Student: A tyrosine on one of the target's helices touches several binder residues at once. Which proteins are these?

Target sequence: MKIPSKKDNEKSILAIARWKMENEFLLKMLKNSFLQYGRDLDIDPLSKDDSLQLIEKITNEKDKDTEWYEVVEDVVYSYLTNQE

Starting binder: QVQLQESGGGLVQAGGSLRLSCAASGIIISSVVVAWYRQTPGKQRERIAIIPLGGNIHYVDSVKGRFTISRDDAKNTMYLQMNSLIPEDTAVYYCNLLELRGGRLDDFWGRGTQVTVSS

Predicted starting complex, target first:
């Protein structure tokens, strides 16, 4: 009997790394947004799952009528207020 | 118990000025994030100004240079000075306080005050 593969975790790690490489300015916006509320991501980083969730929300909520900083602020605010 | 009370709204002609106030009780505003939001019917509430815990005061482009957020720690009151008002500034304005405790952000909102800018 074989143990199930952990390919979903590897896919998530690769997806986060790719997003960071492609979106260095958004990563800076994320760090600054969390810092506004008193959370320093360099000291207290996001989990892998939460990072993926935020990346997905940012990508899905951006459209031509919104600025990137608006999307990032909305996503961070929702994350911090809806953590239960 | 945290309570927020906005005041200073009303009707003003384009080019005019208003100062909104938000008096807080049950929370010390110098230790929390303070912000102003506005909302027009049919749209999402928009954050227009913030005094953060870290980083610089920030304004959205549509109000930058015209609006100024501030606070008076002795009165436990924050303000939004609104100059050079235009009809597009017509909205309900809300004060907002945000406190981070244990990794959770507790948000507190006022009831809102109407600002109407006539052309």

Tutor: They are an IDEAL domain-containing protein from Metabacillus and a nanobody, numbered sequentially rather than by an antibody scheme. That tyrosine, target Tyr37, meets binder Val33, Arg47, Leu53 and Leu105. All structures and binding effects here are computed, not measured.

Student: What does the first trial, p.Leu53Tyr + p.His58Tyr in the binder's CDR2, do?

Tutor: It ranks higher and becomes the running best. Tyr53 keeps leucine's backbone hydrogen bond with target Gln36 and its packing against target Tyr37 and Gly38. Position 58 has no stable contact either way. Binder Leu98 and Arg104 gain packing, but neither change can be credited separately.

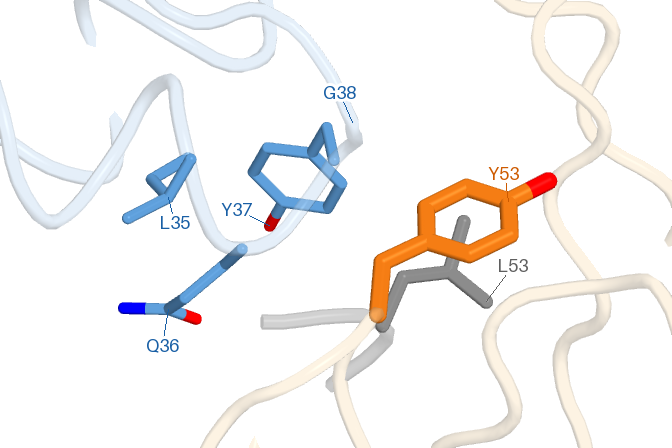
Binder p.Leu53Tyr, old side chain gray and new orange, with target Gln36, Tyr37 and Gly38 in blue. In every panel, a dashed line is a polar contact in that particular model; the text goes by what most predictions agree on, which may be fewer bonds.

Student: What about p.Pro52Lys next door?

Tutor: Predicted affinity rises sharply, and the change is kept. Proline rests against target Gln36; lysine also reaches target Tyr37 and forms a salt bridge with Glu73. Its long chain probably supplies packing while delivering a positive charge to the acid.

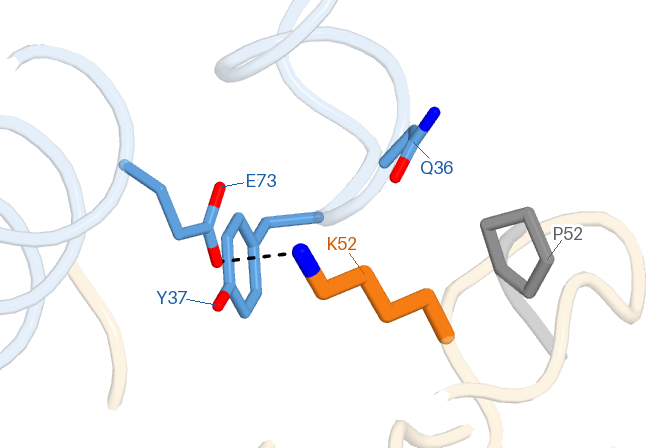
Binder p.Pro52Lys with target Gln36, Tyr37 and Glu73.

Student: And p.Ile50Val, also in CDR2?

Tutor: It ranks far lower. Isoleucine only grazes target Tyr37, and the shorter valine has no stable contact. So small a loss hardly explains the drop.

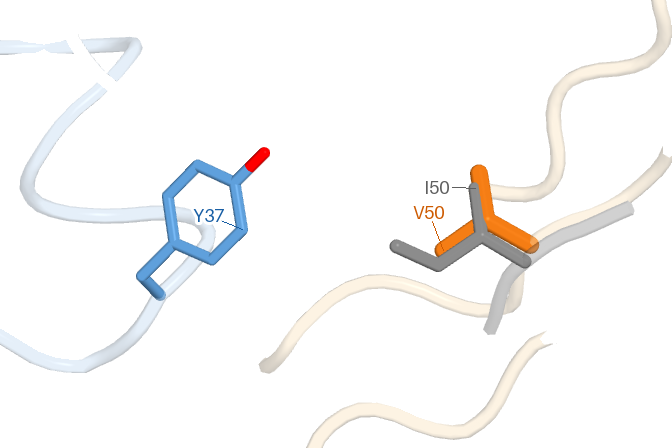
Binder p.Ile50Val with target Tyr37.

Student: How does p.Lys52Tyr + p.Leu105Phe fare?

Tutor: It is predicted to destabilize the complex greatly. Tyr52 keeps the packing but loses the salt bridge to target Glu73. In CDR3, Phe105 retains leucine's contacts with target Tyr37, Leu80 and Thr81. The missing charge is a plausible cause, though the added bulk may contribute.

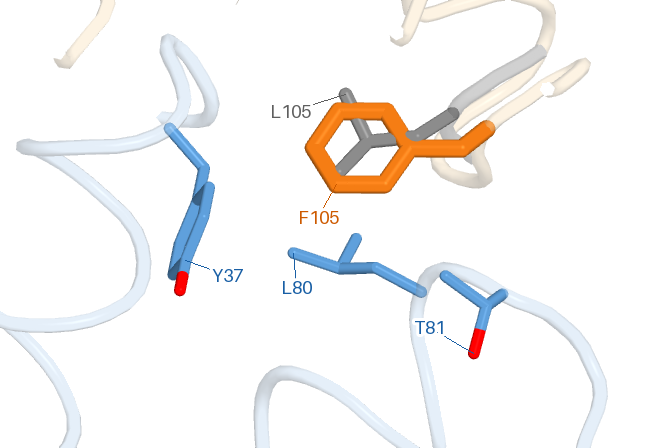
Binder p.Leu105Phe with target Tyr37, Leu80 and Thr81.

Student: What about p.Arg104Asn + p.Leu105Ile?

Tutor: By the model, it is far less likely to bind, and it cannot be placed reliably. In the running best, Arg104 pairs with target Asp50 and hydrogen bonds to target Asn82 and the Tyr79 backbone. Asparagine lacks that reach and charge, while isoleucine branches closer to the backbone than leucine. Either could matter.

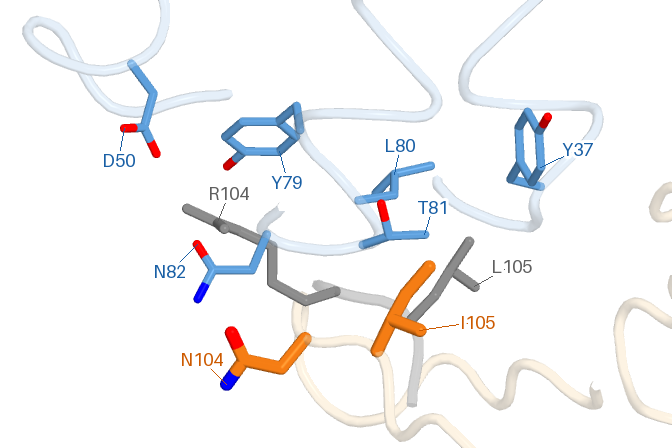
Binder p.Arg104Asn + p.Leu105Ile with target Asp50, Tyr79, Leu80 and Asn82.

Student: And p.Val33Phe in CDR1?

Tutor: Predicted affinity falls. Both side chains touch target Tyr37, but binder Tyr53 loses its packing there, and binder Leu100 loses target Arg39. The ring may nudge its neighbours aside.

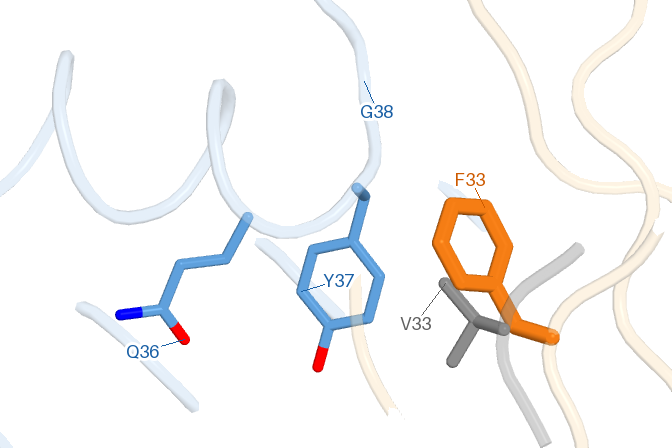
Binder p.Val33Phe with target Gln36, Tyr37 and Gly38.

Student: What comes of p.Gly103Gln + p.Leu105Gly?

Tutor: It ranks far lower, with no dependable binding arrangement. Gly103 ordinarily hydrogen bonds through its backbone to target Arg39. Glutamine may strain the loop there, while glycine at 105 removes the side chain lying against target Tyr37, Leu80 and Thr81.

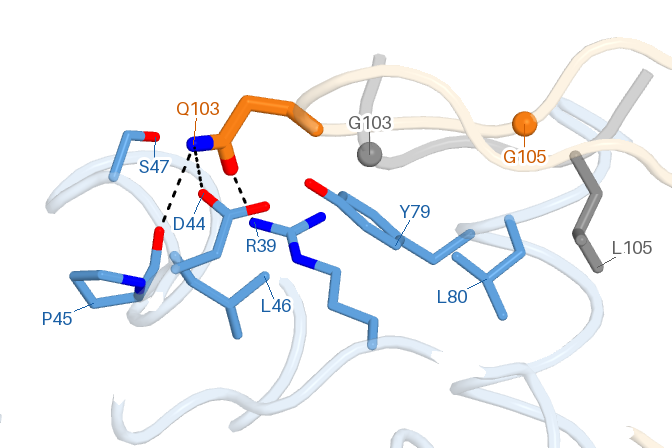
Binder p.Gly103Gln + p.Leu105Gly with target Arg39, Tyr79 and Leu80.

Student: And p.Tyr53Gln + p.Leu105Val?

Tutor: This is expected to be a much weaker binder, and its placement is uncertain. Both original residues lean on target Tyr37, so polar glutamine and shorter valine may cover that ring poorly.

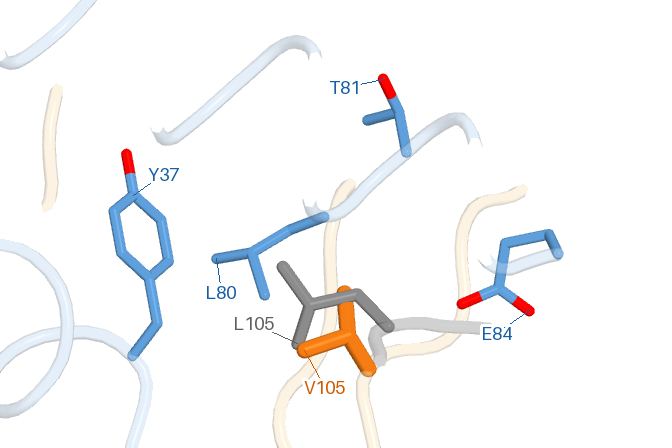
Binder p.Leu105Val with target Tyr37, Leu80 and Thr81.

Student: What do two acids do, in p.Leu100Asp + p.Leu105Asp?

Tutor: Predicted affinity falls steeply, leaving no trustworthy structure. Leu100 normally lies against target Gly38 and Arg39, and Leu105 on a largely nonpolar patch. Stripping water from carboxylates to fill those places is probably costly.

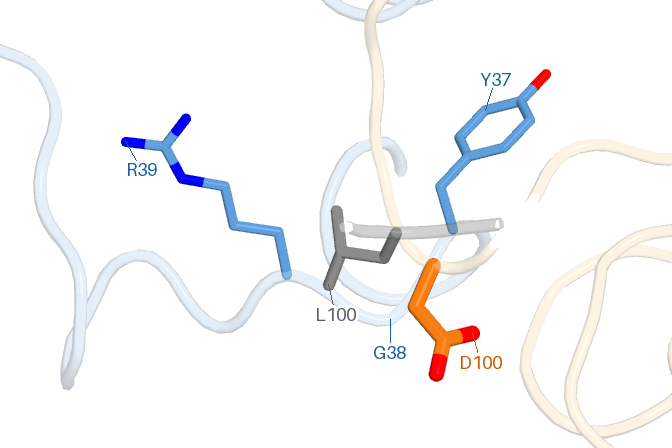
Binder p.Leu100Asp, laid onto the earlier design's pose, with target Tyr37, Gly38 and Arg39.

Student: How about p.Leu100Ile + p.Gly103Leu?

Tutor: It ranks far lower, and its contacts cannot be read with confidence. Both original residues meet target Arg39. Altered branching or the loss of glycine's flexibility could distort this stretch of CDR3.

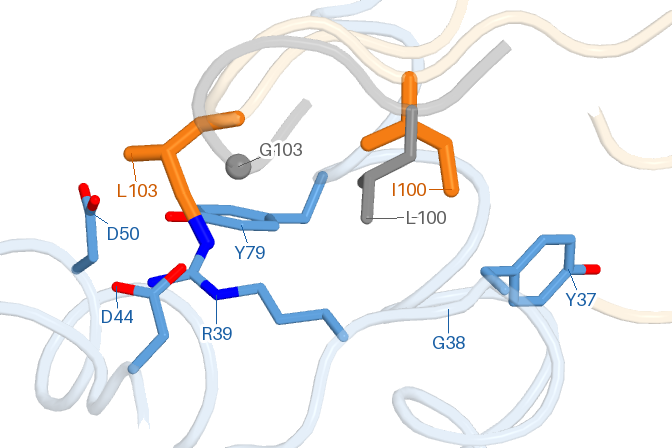
Binder p.Leu100Ile + p.Gly103Leu with target Gly38, Arg39 and Asp44.

Student: And p.Leu98Tyr alone?

Tutor: The model finds binding far less likely and settles on no clear arrangement. Leu98, in CDR3, only brushes target Tyr37, Tyr77 and Thr81, but there may be no room for a ring.

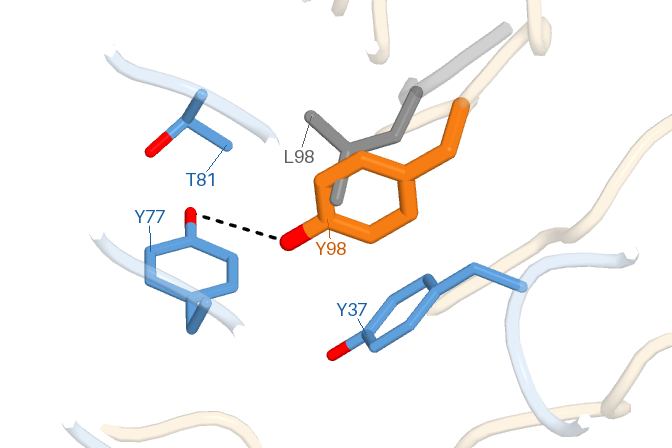
Binder p.Leu98Tyr with target Tyr37, Tyr77 and Thr81.

Student: What happens with p.Ile50Met + p.Lys52Asn?

Tutor: The pair is predicted to destabilize the complex severely. Methionine, like isoleucine, makes only glancing contact. Asn52 still touches target Gln36 but loses target Tyr37 and the Glu73 salt bridge. That again suggests lysine matters, though position 50 is sensitive too.

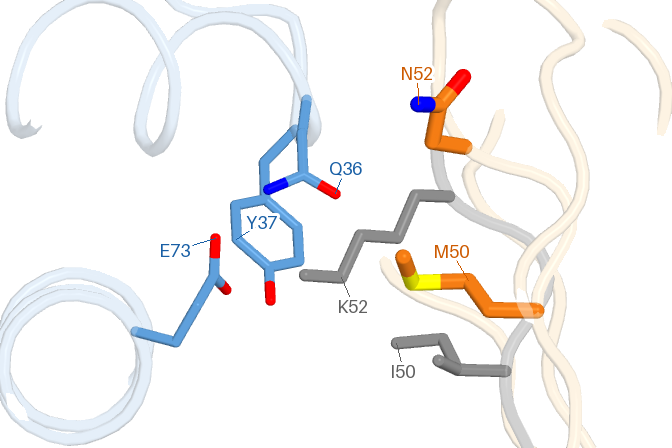
Binder p.Ile50Met + p.Lys52Asn with target Gln36, Tyr37 and Glu73.

Student: And p.Tyr53Gly + p.Leu98Phe?

Tutor: It ranks far lower, with no reliable placement. Glycine removes the side chain covering target Gln36 through Gly38 and may loosen CDR2, while phenylalanine could crowd position 98.

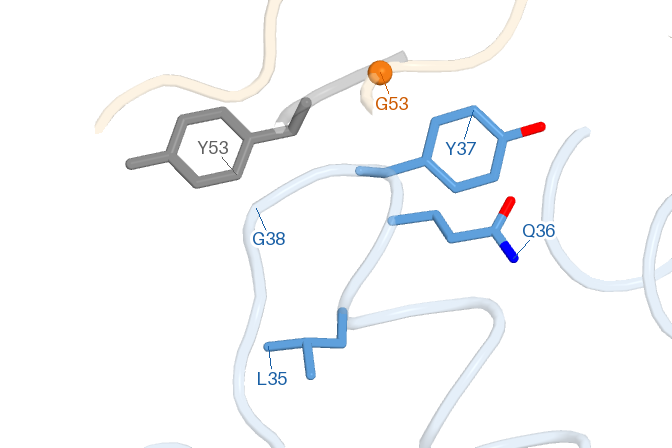
Binder p.Tyr53Gly with target Gln36, Tyr37 and Gly38.

Student: What does p.Leu100His do?

Tutor: Predicted affinity falls sharply. Histidine keeps leucine's packing against target Gly38 and Arg39 and even adds a hydrogen bond to the Gly38 backbone, so the contacts do not explain the result.

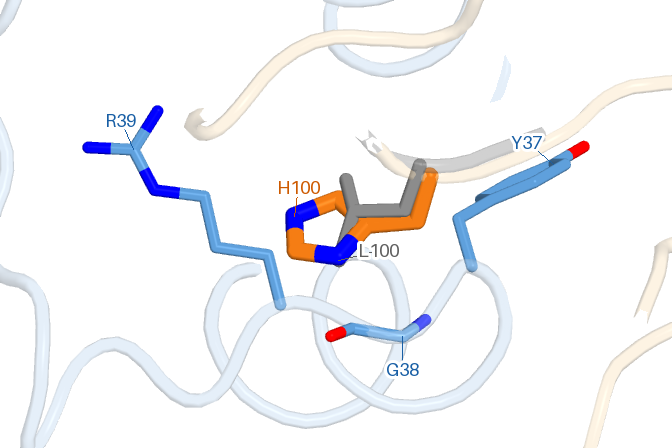
Binder p.Leu100His with target Tyr37, Gly38 and Arg39.

Student: And p.Tyr53Leu + p.Asp107Gln?

Tutor: This is expected to be a stronger binder, and it becomes the running best. The restored Leu53 keeps the backbone bond to target Gln36 but loses tyrosine's contact with target Gly38. In CDR3, Asp107 has no lasting contact beforehand, whereas Gln107 rests against target Thr81. The longer, neutral side chain may suit that spot, though the trial does not isolate it.

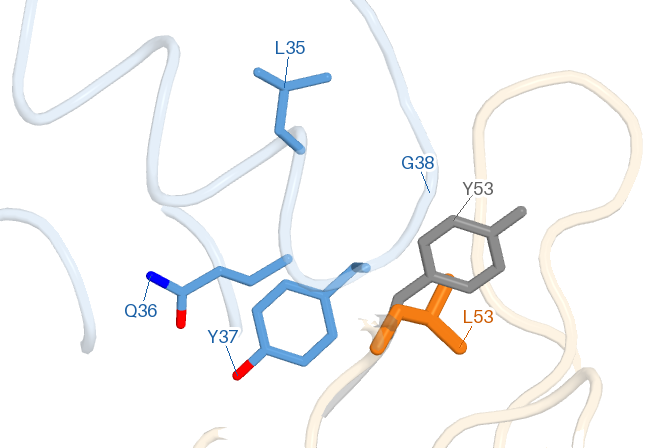
Binder p.Tyr53Leu with target Gln36, Tyr37 and Gly38.

Student: How does p.Leu98Arg + p.Leu100Ile fare?

Tutor: It ranks far lower, and its binding geometry is unresolved. In the running best, Leu98 meets target Tyr77, and Leu100 meets target Gly38 and Arg39. A long charged side chain at 98 or different branching at 100 could spoil that fit.

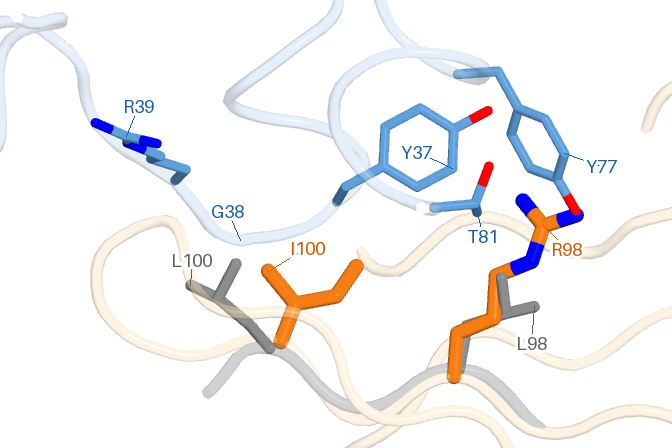
Binder p.Leu98Arg + p.Leu100Ile, laid onto the earlier design's pose, with target Gly38, Arg39 and Tyr77.

Student: And p.Lys52Pro + p.Gln107His?

Tutor: Predicted affinity falls. Proline gives up the salt bridge to target Glu73, the hydrogen bond to target Gln36 and the packing against target Tyr37. His107 only skims target Tyr77 and Thr81. Both changes may contribute.

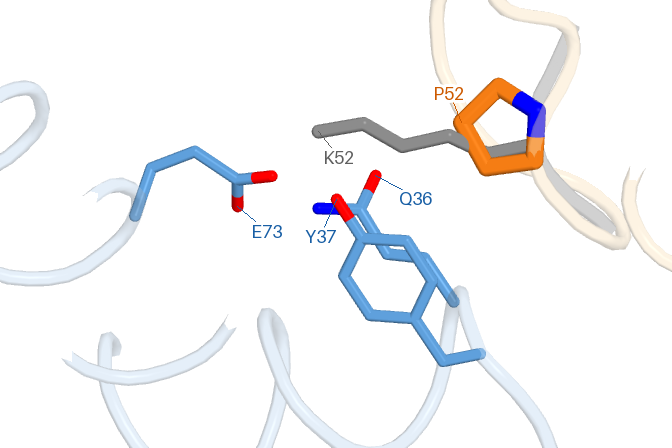
Binder p.Lys52Pro with target Gln36, Tyr37 and Glu73.

Student: Which design is best overall?

Tutor: The one carrying p.Pro52Lys + p.His58Tyr + p.Asp107Gln, which ranks far higher than the start and has a confidently predicted interface.

Its sequence: QVQLQESGGGLVQAGGSLRLSCAASGIIISSVVVAWYRQTPGKQRERIAIIKLGGNIYYVDSVKGRFTISRDDAKNTMYLQMNSLIPEDTAVYYCNLLELRGGRLDQFWGRGTQVTVSS

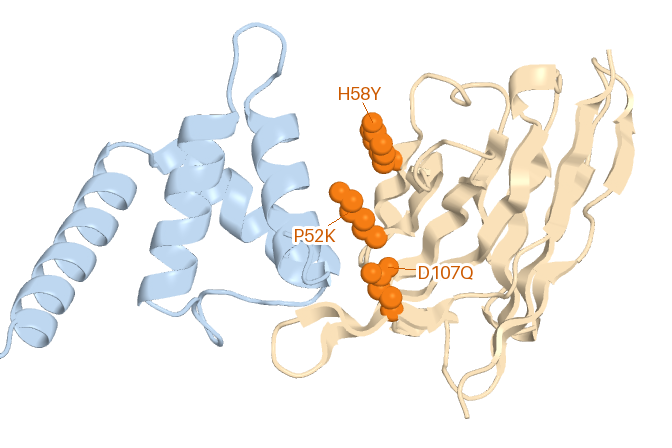
The final complex, target pale blue and binder pale orange, with side chains that differ from the start as orange spheres.

Student: What does this target want from a binder?

Tutor: The predictions favor aliphatic packing around target Tyr37, from binder Val33, Leu53 and Leu105, with those leucines also making backbone hydrogen bonds to target Gln36 and Leu80, respectively. They favor long positive side chains facing the target's acids: binder Lys52 at Glu73, the only gain traced to a single change, and probably binder Arg104 at Asp50.

They also favor keeping binder Ile50, Leu98 and Leu100 and, on evidence from paired changes only, Gly103 and Gln107. They argue against rings at binder positions 33, 98 and 100, and against shortening Ile50. Every replacement of binder Leu105 ranks far lower too, though always alongside another change.